# Refining a nanobody against a COX assembly protein

The target is a mitochondrial COX assembly protein from Mucoromycota fungi. Its binding site lies on helices that mix hydrophobic side chains with polar and positively charged ones.

Target sequence: MGKTQQSELSNPFVNRETQQLHALTRAEEEACFKDLKQRALVKCSEAVQDFVKCSQDHNVTVVITCRGKARAMNDCLKQYTTQEELDKLKLAKIERKTEILTARART

Starting nanobody: QVQLQESGGGLVQAGGSLRLSCAASGSIDDFFFLGWYRQAPGKQREFVAISVSIVDLYAGSVKGRFTISRDNAKNTVYLQMNSLEPEDTAVYYCNVDYKDTDYWGQGTQVTVSA

Predicted complex (target, then binder):
Amino acid sequence: MGKTQQSELSNPFVNRETQQLHALTRAEEEACFKDLKQRALVKCSEAVQDFVKCSQDHNVTVVITCRGKARAMNDCLKQYTTQEELDKLKLAKIERKTEILTARART
Amino acid sequence: QVQLQESGGGLVQAGGSLRLSCAASGSIDDFFFLGWYRQAPGKQREFVAISVSIVDLYAGSVKGRFTISRDNAKNTVYLQMNSLEPEDTAVYYCNVDYKDTDYWGQGTQVTVSA
């Protein structure tokens, strides 16, 4: 039994996180995106509430009157809806799925 | 610079469904503020649905029945209208905000018969 230098561990175009991210089904990926959205809304709740109140108070003129609040809300939400943040949620979901499947196999 | 083309309006019976589309043309990298508004004869234009970033808002009268969505790759905004009522009869307008400028479609008529 000998060691060989095969490319199985040295693919320069695929990192480990990218490989792990392909382990989710499309439905699981959508769930991660919904989770990301909910977390961002919580983090930015004040700015979101300011925009919502403005839109209710200015039903006809929301586009013009509430633009500043919409921009402030968008600027906040951008911080928490990056691809990096989404990838963190995907990896966490993969780890949980693996733990569940491993626990089932042990029983 | 941005042209909006609405489609999908028409005549439908109460309880029915319609899906409105609004396609943007021109060189647009990002939409900021997307919305649907409606105006019935003799009434002020009112907001129906607005999407900013990941936040979707609805007028109280349509919440739970209408859904705004978008396909950024196609520069298209949608309004799925379910459980339509005669009171939903109006001209529906698409609106987008791009680089601090509001763009409006020409409107599409939705008529809901009893």

Every structure and binding outcome here is computed, not measured. Residues are numbered sequentially along each chain, not by an antibody scheme. Each step starts from the best design so far and is compared with it.

## Step 1: I54L, V55Y and L57N

Together, these CDR2 replacements are predicted to weaken binding. Originally, binder I54 rests on target K37, L41 and L77, binder V55 on target M73, and binder L57 on target F51 and V52. The variant cannot be placed reliably, so a poorer fit to this largely hydrophobic surface is only an inference. The starting design stays.

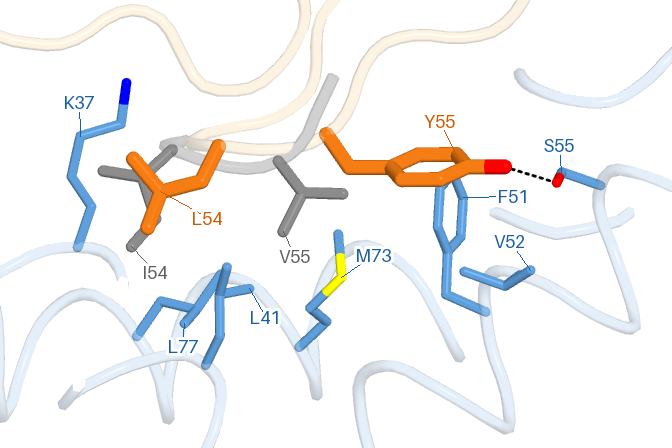
I54L and V55Y near target L41, M73 and L77, with old side chains gray, new ones orange and target residues blue. Here and below, any dashes link polar atoms that lie close in one sampled model; the text counts only contacts that most of the models share.

## Step 2: F32I, F33L and L57Y

This combination is likely a setback and is dropped. It removes CDR1's aromatic rings from position 32, against target A70, R71 and N74, and position 33, against target F51, V63 and A70. No trustworthy complex emerges to show which replacement is responsible.

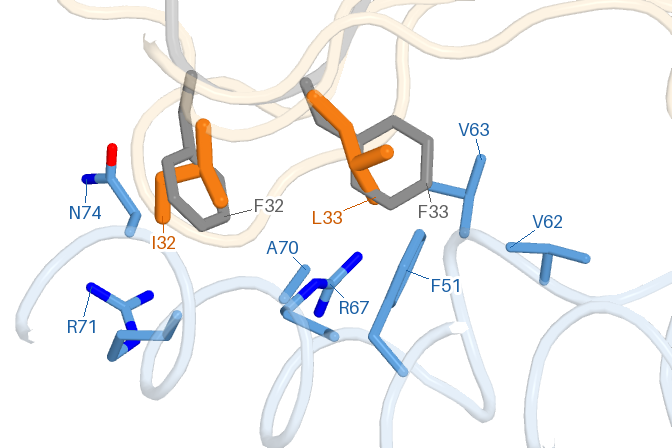
F32I and F33L near target F51, V63, A70 and N74.

## Step 3: F32L

F32L is expected to improve binding and is carried forward. Leucine covers target A70, R71 and N74 as phenylalanine did, perhaps fitting the helix more comfortably. Elsewhere, binder D97 and D100 settle against target R67, though the D100 backbone loses its hydrogen bond there, and binder L57 leaves target V52.

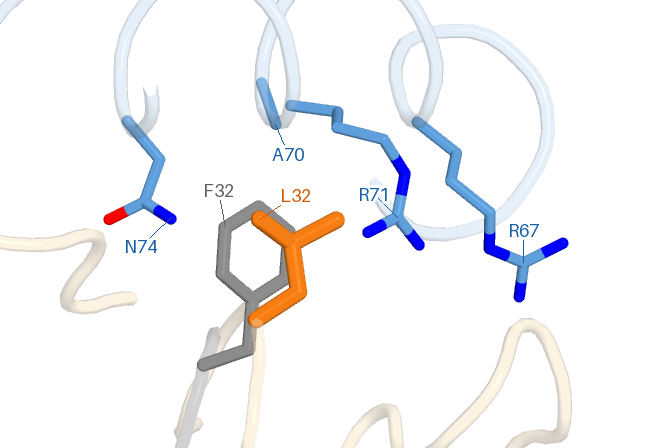
F32L beside target A70, R71 and N74.

## Step 4: L32K

In the model, L32K weakens binding to the target. Lysine keeps target R71 and N74 and forms a salt bridge with target D75, but gives up A70. Binder D97 and D100 also lose their packing on target R67. The new charge pair apparently cannot repay the lost packing, so leucine stays.

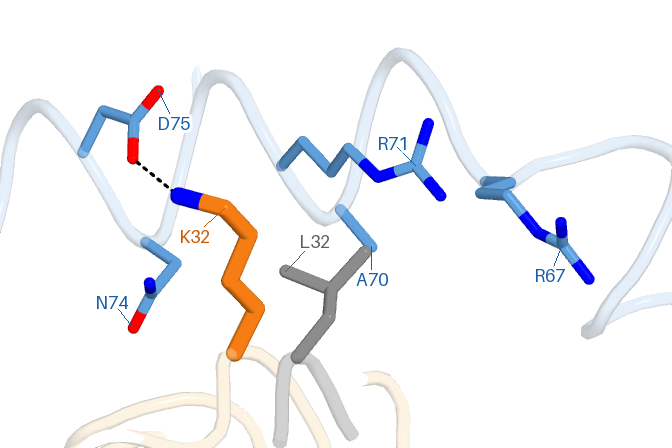
L32K beside target A70, R71, N74 and D75.

## Step 5: F33W, I50L and I54T

These replacements are likely a setback and are discarded. Tryptophan adds contact with target R67, and binder position 50 shifts from target V62 to F51. Threonine keeps only target K37, where isoleucine also reached L41, L77 and T81. That uncovered patch is a plausible cause, though it is not tested separately.

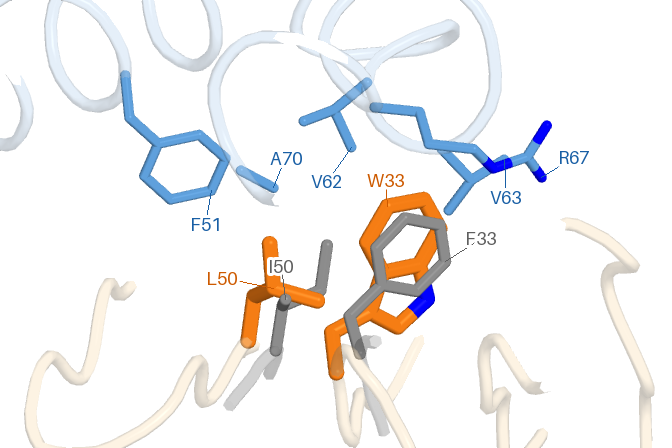
F33W and I50L near target F51, V62, V63 and R67.

## Step 6: N95D

N95D is expected to leave binding as is and is not adopted. Both side chains at this CDR3 position only graze target V63, so the added charge probably has little to act on. Binder I50 slips off target V62 at no evident cost.

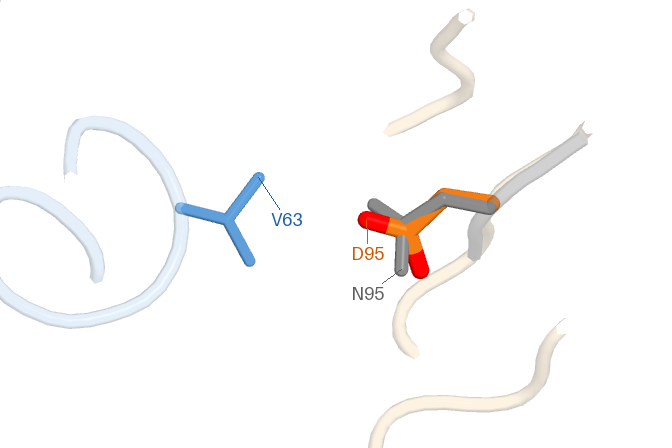
N95D near target V63.

## Step 7: D100E

D100E leaves predicted binding about unchanged. The longer acid still lies against target R67 but loses the salt bridge to target R71, suggesting that this bridge is dispensable. Aspartate remains.

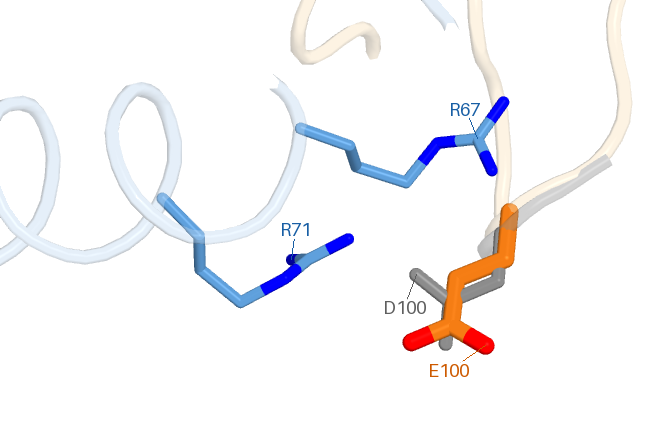
D100E beside target R67 and R71.

## Step 8: F33S, V52L and I54E

This set is likely a major setback and is rejected. Serine removes the ring lying on target V63 and A70, leucine enlarges the side chain facing target F51 and M73, and glutamate brings charge to the patch around target L41 and L77. Any of these could hurt, and the modelled complex is too uncertain to distinguish them.

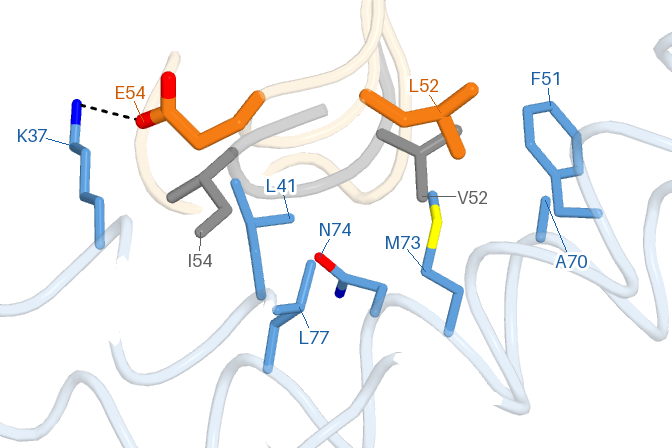
Binder V52L and I54E near target L41, F51, M73 and L77.

## Step 9: L32Y, I54W and L57I

The trio is expected to leave binding much as it is. Tyrosine hydrogen-bonds to target R71 but loses A70. Tryptophan preserves the packing at position 54 and bonds to the backbone of target K37, while binder I57 reaches target V52. Binder Y37 and S53 also gain hydrogen bonds. Extra bonds need not make a better design, and the set is not kept.

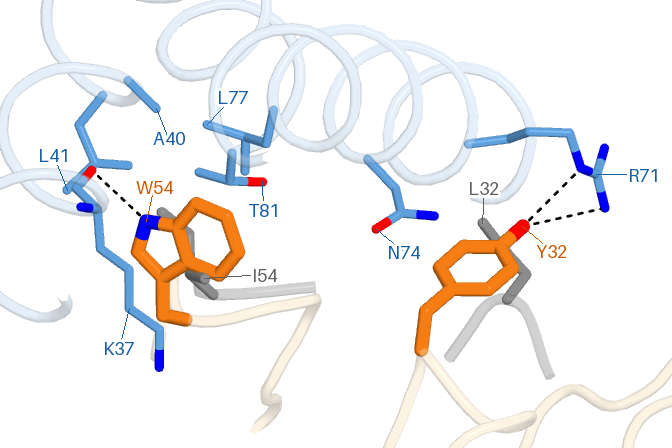
I54W and L32Y near target K37, L41, R71 and N74.

## Step 10: L32S

L32S is predicted to weaken binding sharply, and no dependable binding geometry is found. Small, polar serine presumably cannot replace leucine's packing against target A70, R71 and N74. Leucine is retained.

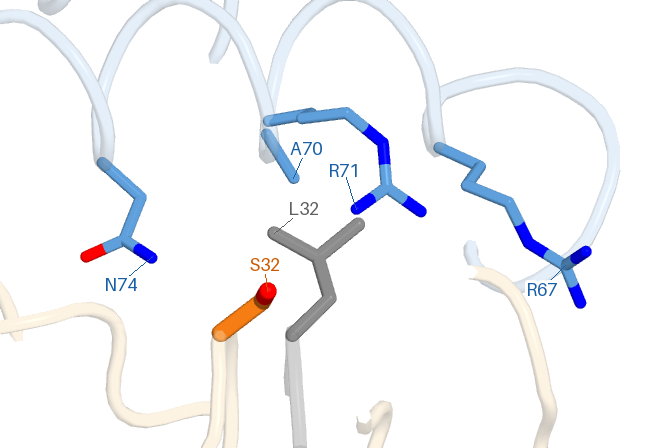
L32S beside target A70, R71 and N74.

## Step 11: F33M

F33M is likely an improvement and joins the best design so far. In this comparison phenylalanine touches target V63 and A70, while methionine also reaches F51 and R67. Its flexible hydrophobic chain may follow the surface between the helices better than a rigid ring. Binder Y37 also gains a hydrogen bond to the backbone of target V63.

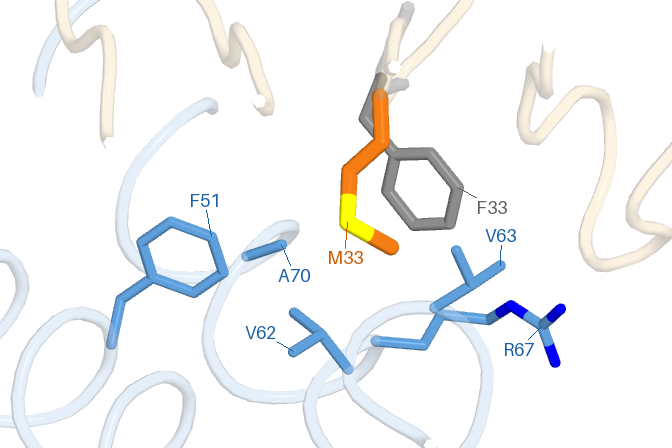
F33M among target F51, V63, R67 and A70.

## Step 12: L32K, I54V and D97Q

These replacements are expected to weaken binding greatly and are dropped. Lysine makes no lasting contact where leucine did, and the shorter valine holds target K37 and L41 but loses L77 and T81. Glutamine trades the salt bridge with target R67 for a hydrogen bond to the backbone of target V63. L32K is unfavorable alone, and the other losses may compound it.

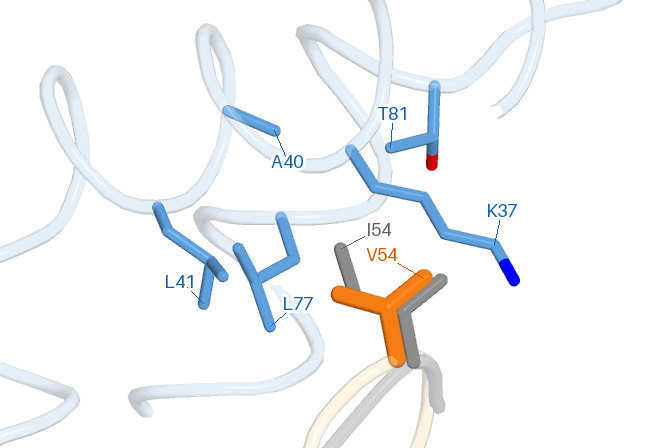
I54V near target K37, L41, L77 and T81.

## Step 13: S53E, L57N and D97Y

As modelled, this combination weakens binding and is set aside. Glutamate extends position 53's contact from target L77 to N74 and K78. Asparagine exchanges packing on target F51 and V52 for a hydrogen bond to target S55, and tyrosine replaces the salt bridge to target R67 with a hydrogen bond. The lost hydrophobic contact may outweigh the gains.

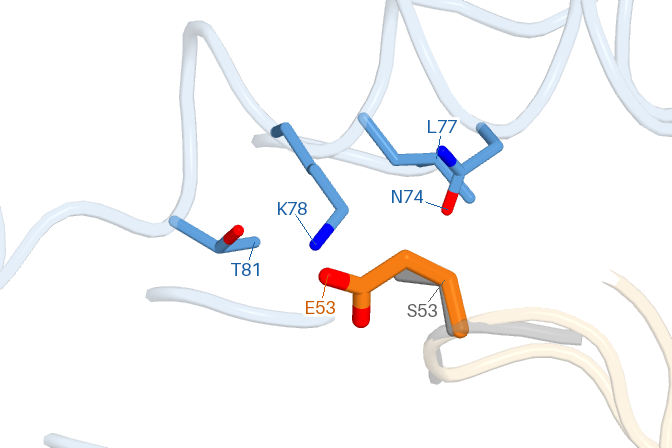
S53E near target N74, L77 and K78.

## Step 14: L34V

L34V is likely a wash, so leucine stays. Neither residue at this CDR1 position consistently meets the target. The hydrogen bond from binder Y37 to the backbone of target V63 disappears with little apparent consequence.

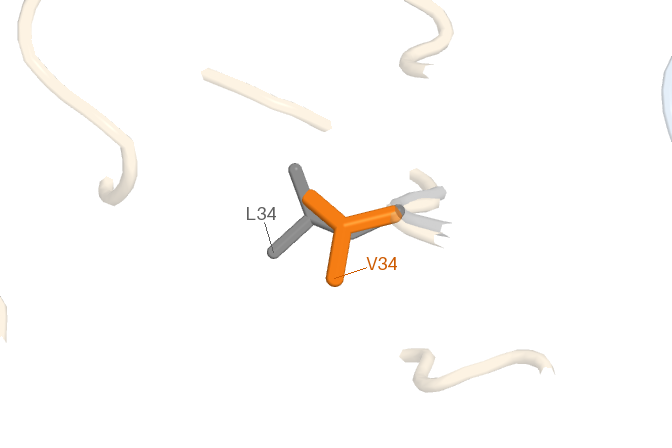
L34V, with no target residue near enough to be drawn.

## Step 15: L57T, K99E and D102N

These replacements are expected to improve binding, and all are carried forward. Threonine gives up target V52 but keeps F51, rests on S55 and hydrogen-bonds to S55 and Q56. Binder position 99 has no stable contact before or after. Asparagine loses the salt bridge with target R67 and bonds to the backbone of target V63, as binder Y37 stops doing so.

Framework residues Y37 and R45 gain packing on target V60, while binder S53 and I54 ease away from target L77 and T81, respectively. Threonine's methyl and hydroxyl groups seem suited to its partly polar surroundings, but no replacement can be credited alone.

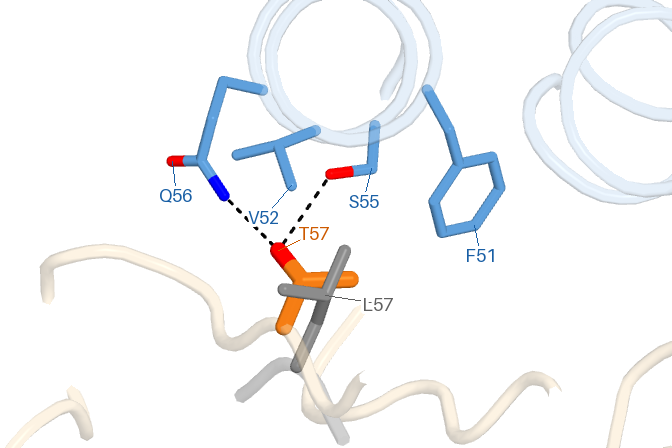
L57T beside target F51, V52, S55 and Q56.

## Step 16: L32G

L32G is computed to weaken binding and is rejected. Without a side chain, position 32 loses its hold on target A70, R71 and N74, and glycine may also loosen the loop. The contacts do not explain why serine's predicted penalty is larger.

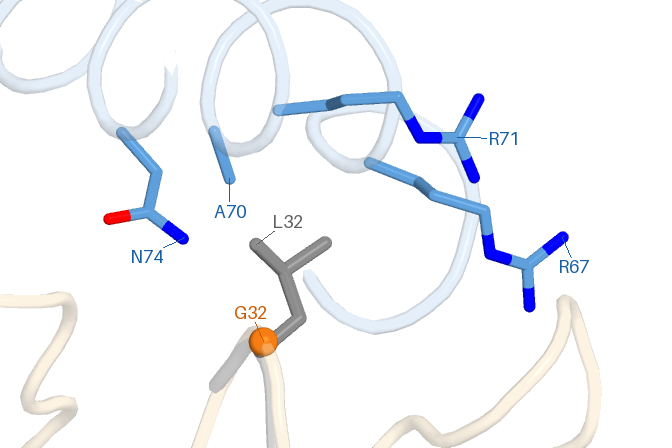
L32G beside target A70, R71 and N74.

## Step 17: S53H, Y58L and D97Y

This set is likely a wash and is not adopted. Histidine lies against target L77 and hydrogen-bonds to target T81, where serine only brushed that helix. Binder position 58 keeps its bond to target Q56, which it makes through its backbone. Binder Y97 rests on target V63 and R67 but forfeits the salt bridge. Gains and losses may cancel.

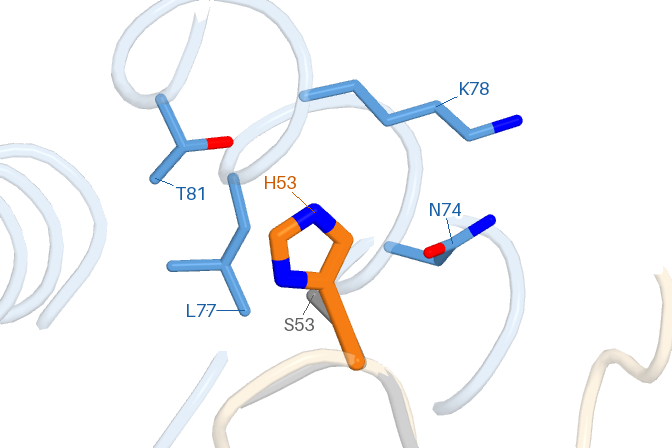
S53H near target N74, L77 and T81.

## The resulting design

The best design overall carries F32L, F33M, L57T, K99E and D102N. It is predicted to bind far better than the starting nanobody, with a confidently modelled interface.

Final sequence: QVQLQESGGGLVQAGGSLRLSCAASGSIDDFLMLGWYRQAPGKQREFVAISVSIVDTYAGSVKGRFTISRDNAKNTVYLQMNSLEPEDTAVYYCNVDYEDTNYWGQGTQVTVSA

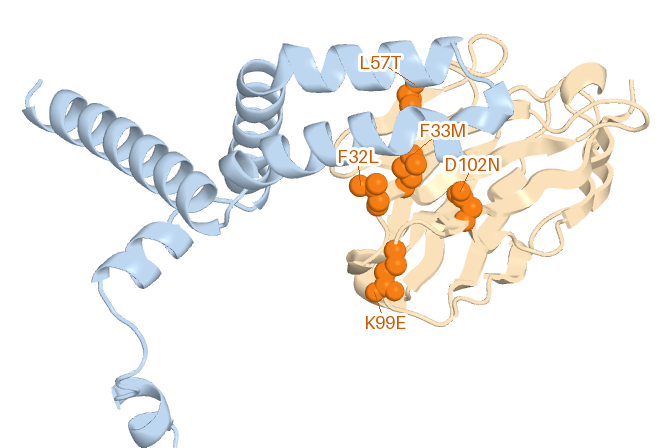
The whole final complex, with the target pale blue, the binder pale orange and side chains that differ from the start as orange spheres.

## What this target wants from a binder

The predictions most clearly favor medium-sized hydrophobic side chains in CDR1: leucine at 32 against target A70, R71 and N74, and methionine at 33 among target F51, V63, R67 and A70. Each is supported by a replacement made alone.

In CDR2, they favor hydrophobic cover, with binder V52 and V55 on target M73 and isoleucine at 54 spanning target K37, L41 and L77. Tryptophan at 54 is tolerated in combination. Threonine at 57 appears useful for reaching target S55 and Q56 without abandoning F51, although that evidence also comes from a group.

In the favored design, binder D97 and D100 offer acids to target R67, while framework Y37, R45, F47 and W104, together with N102 in CDR3, cover the target stretch from N59 to V63. Individual salt bridges appear negotiable.

The predictions argue against lysine, serine or glycine at binder position 32 and, less directly, against serine at 33 and smaller or charged residues at 54. Above all, they discourage giving up this central hydrophobic packing just to add a polar contact.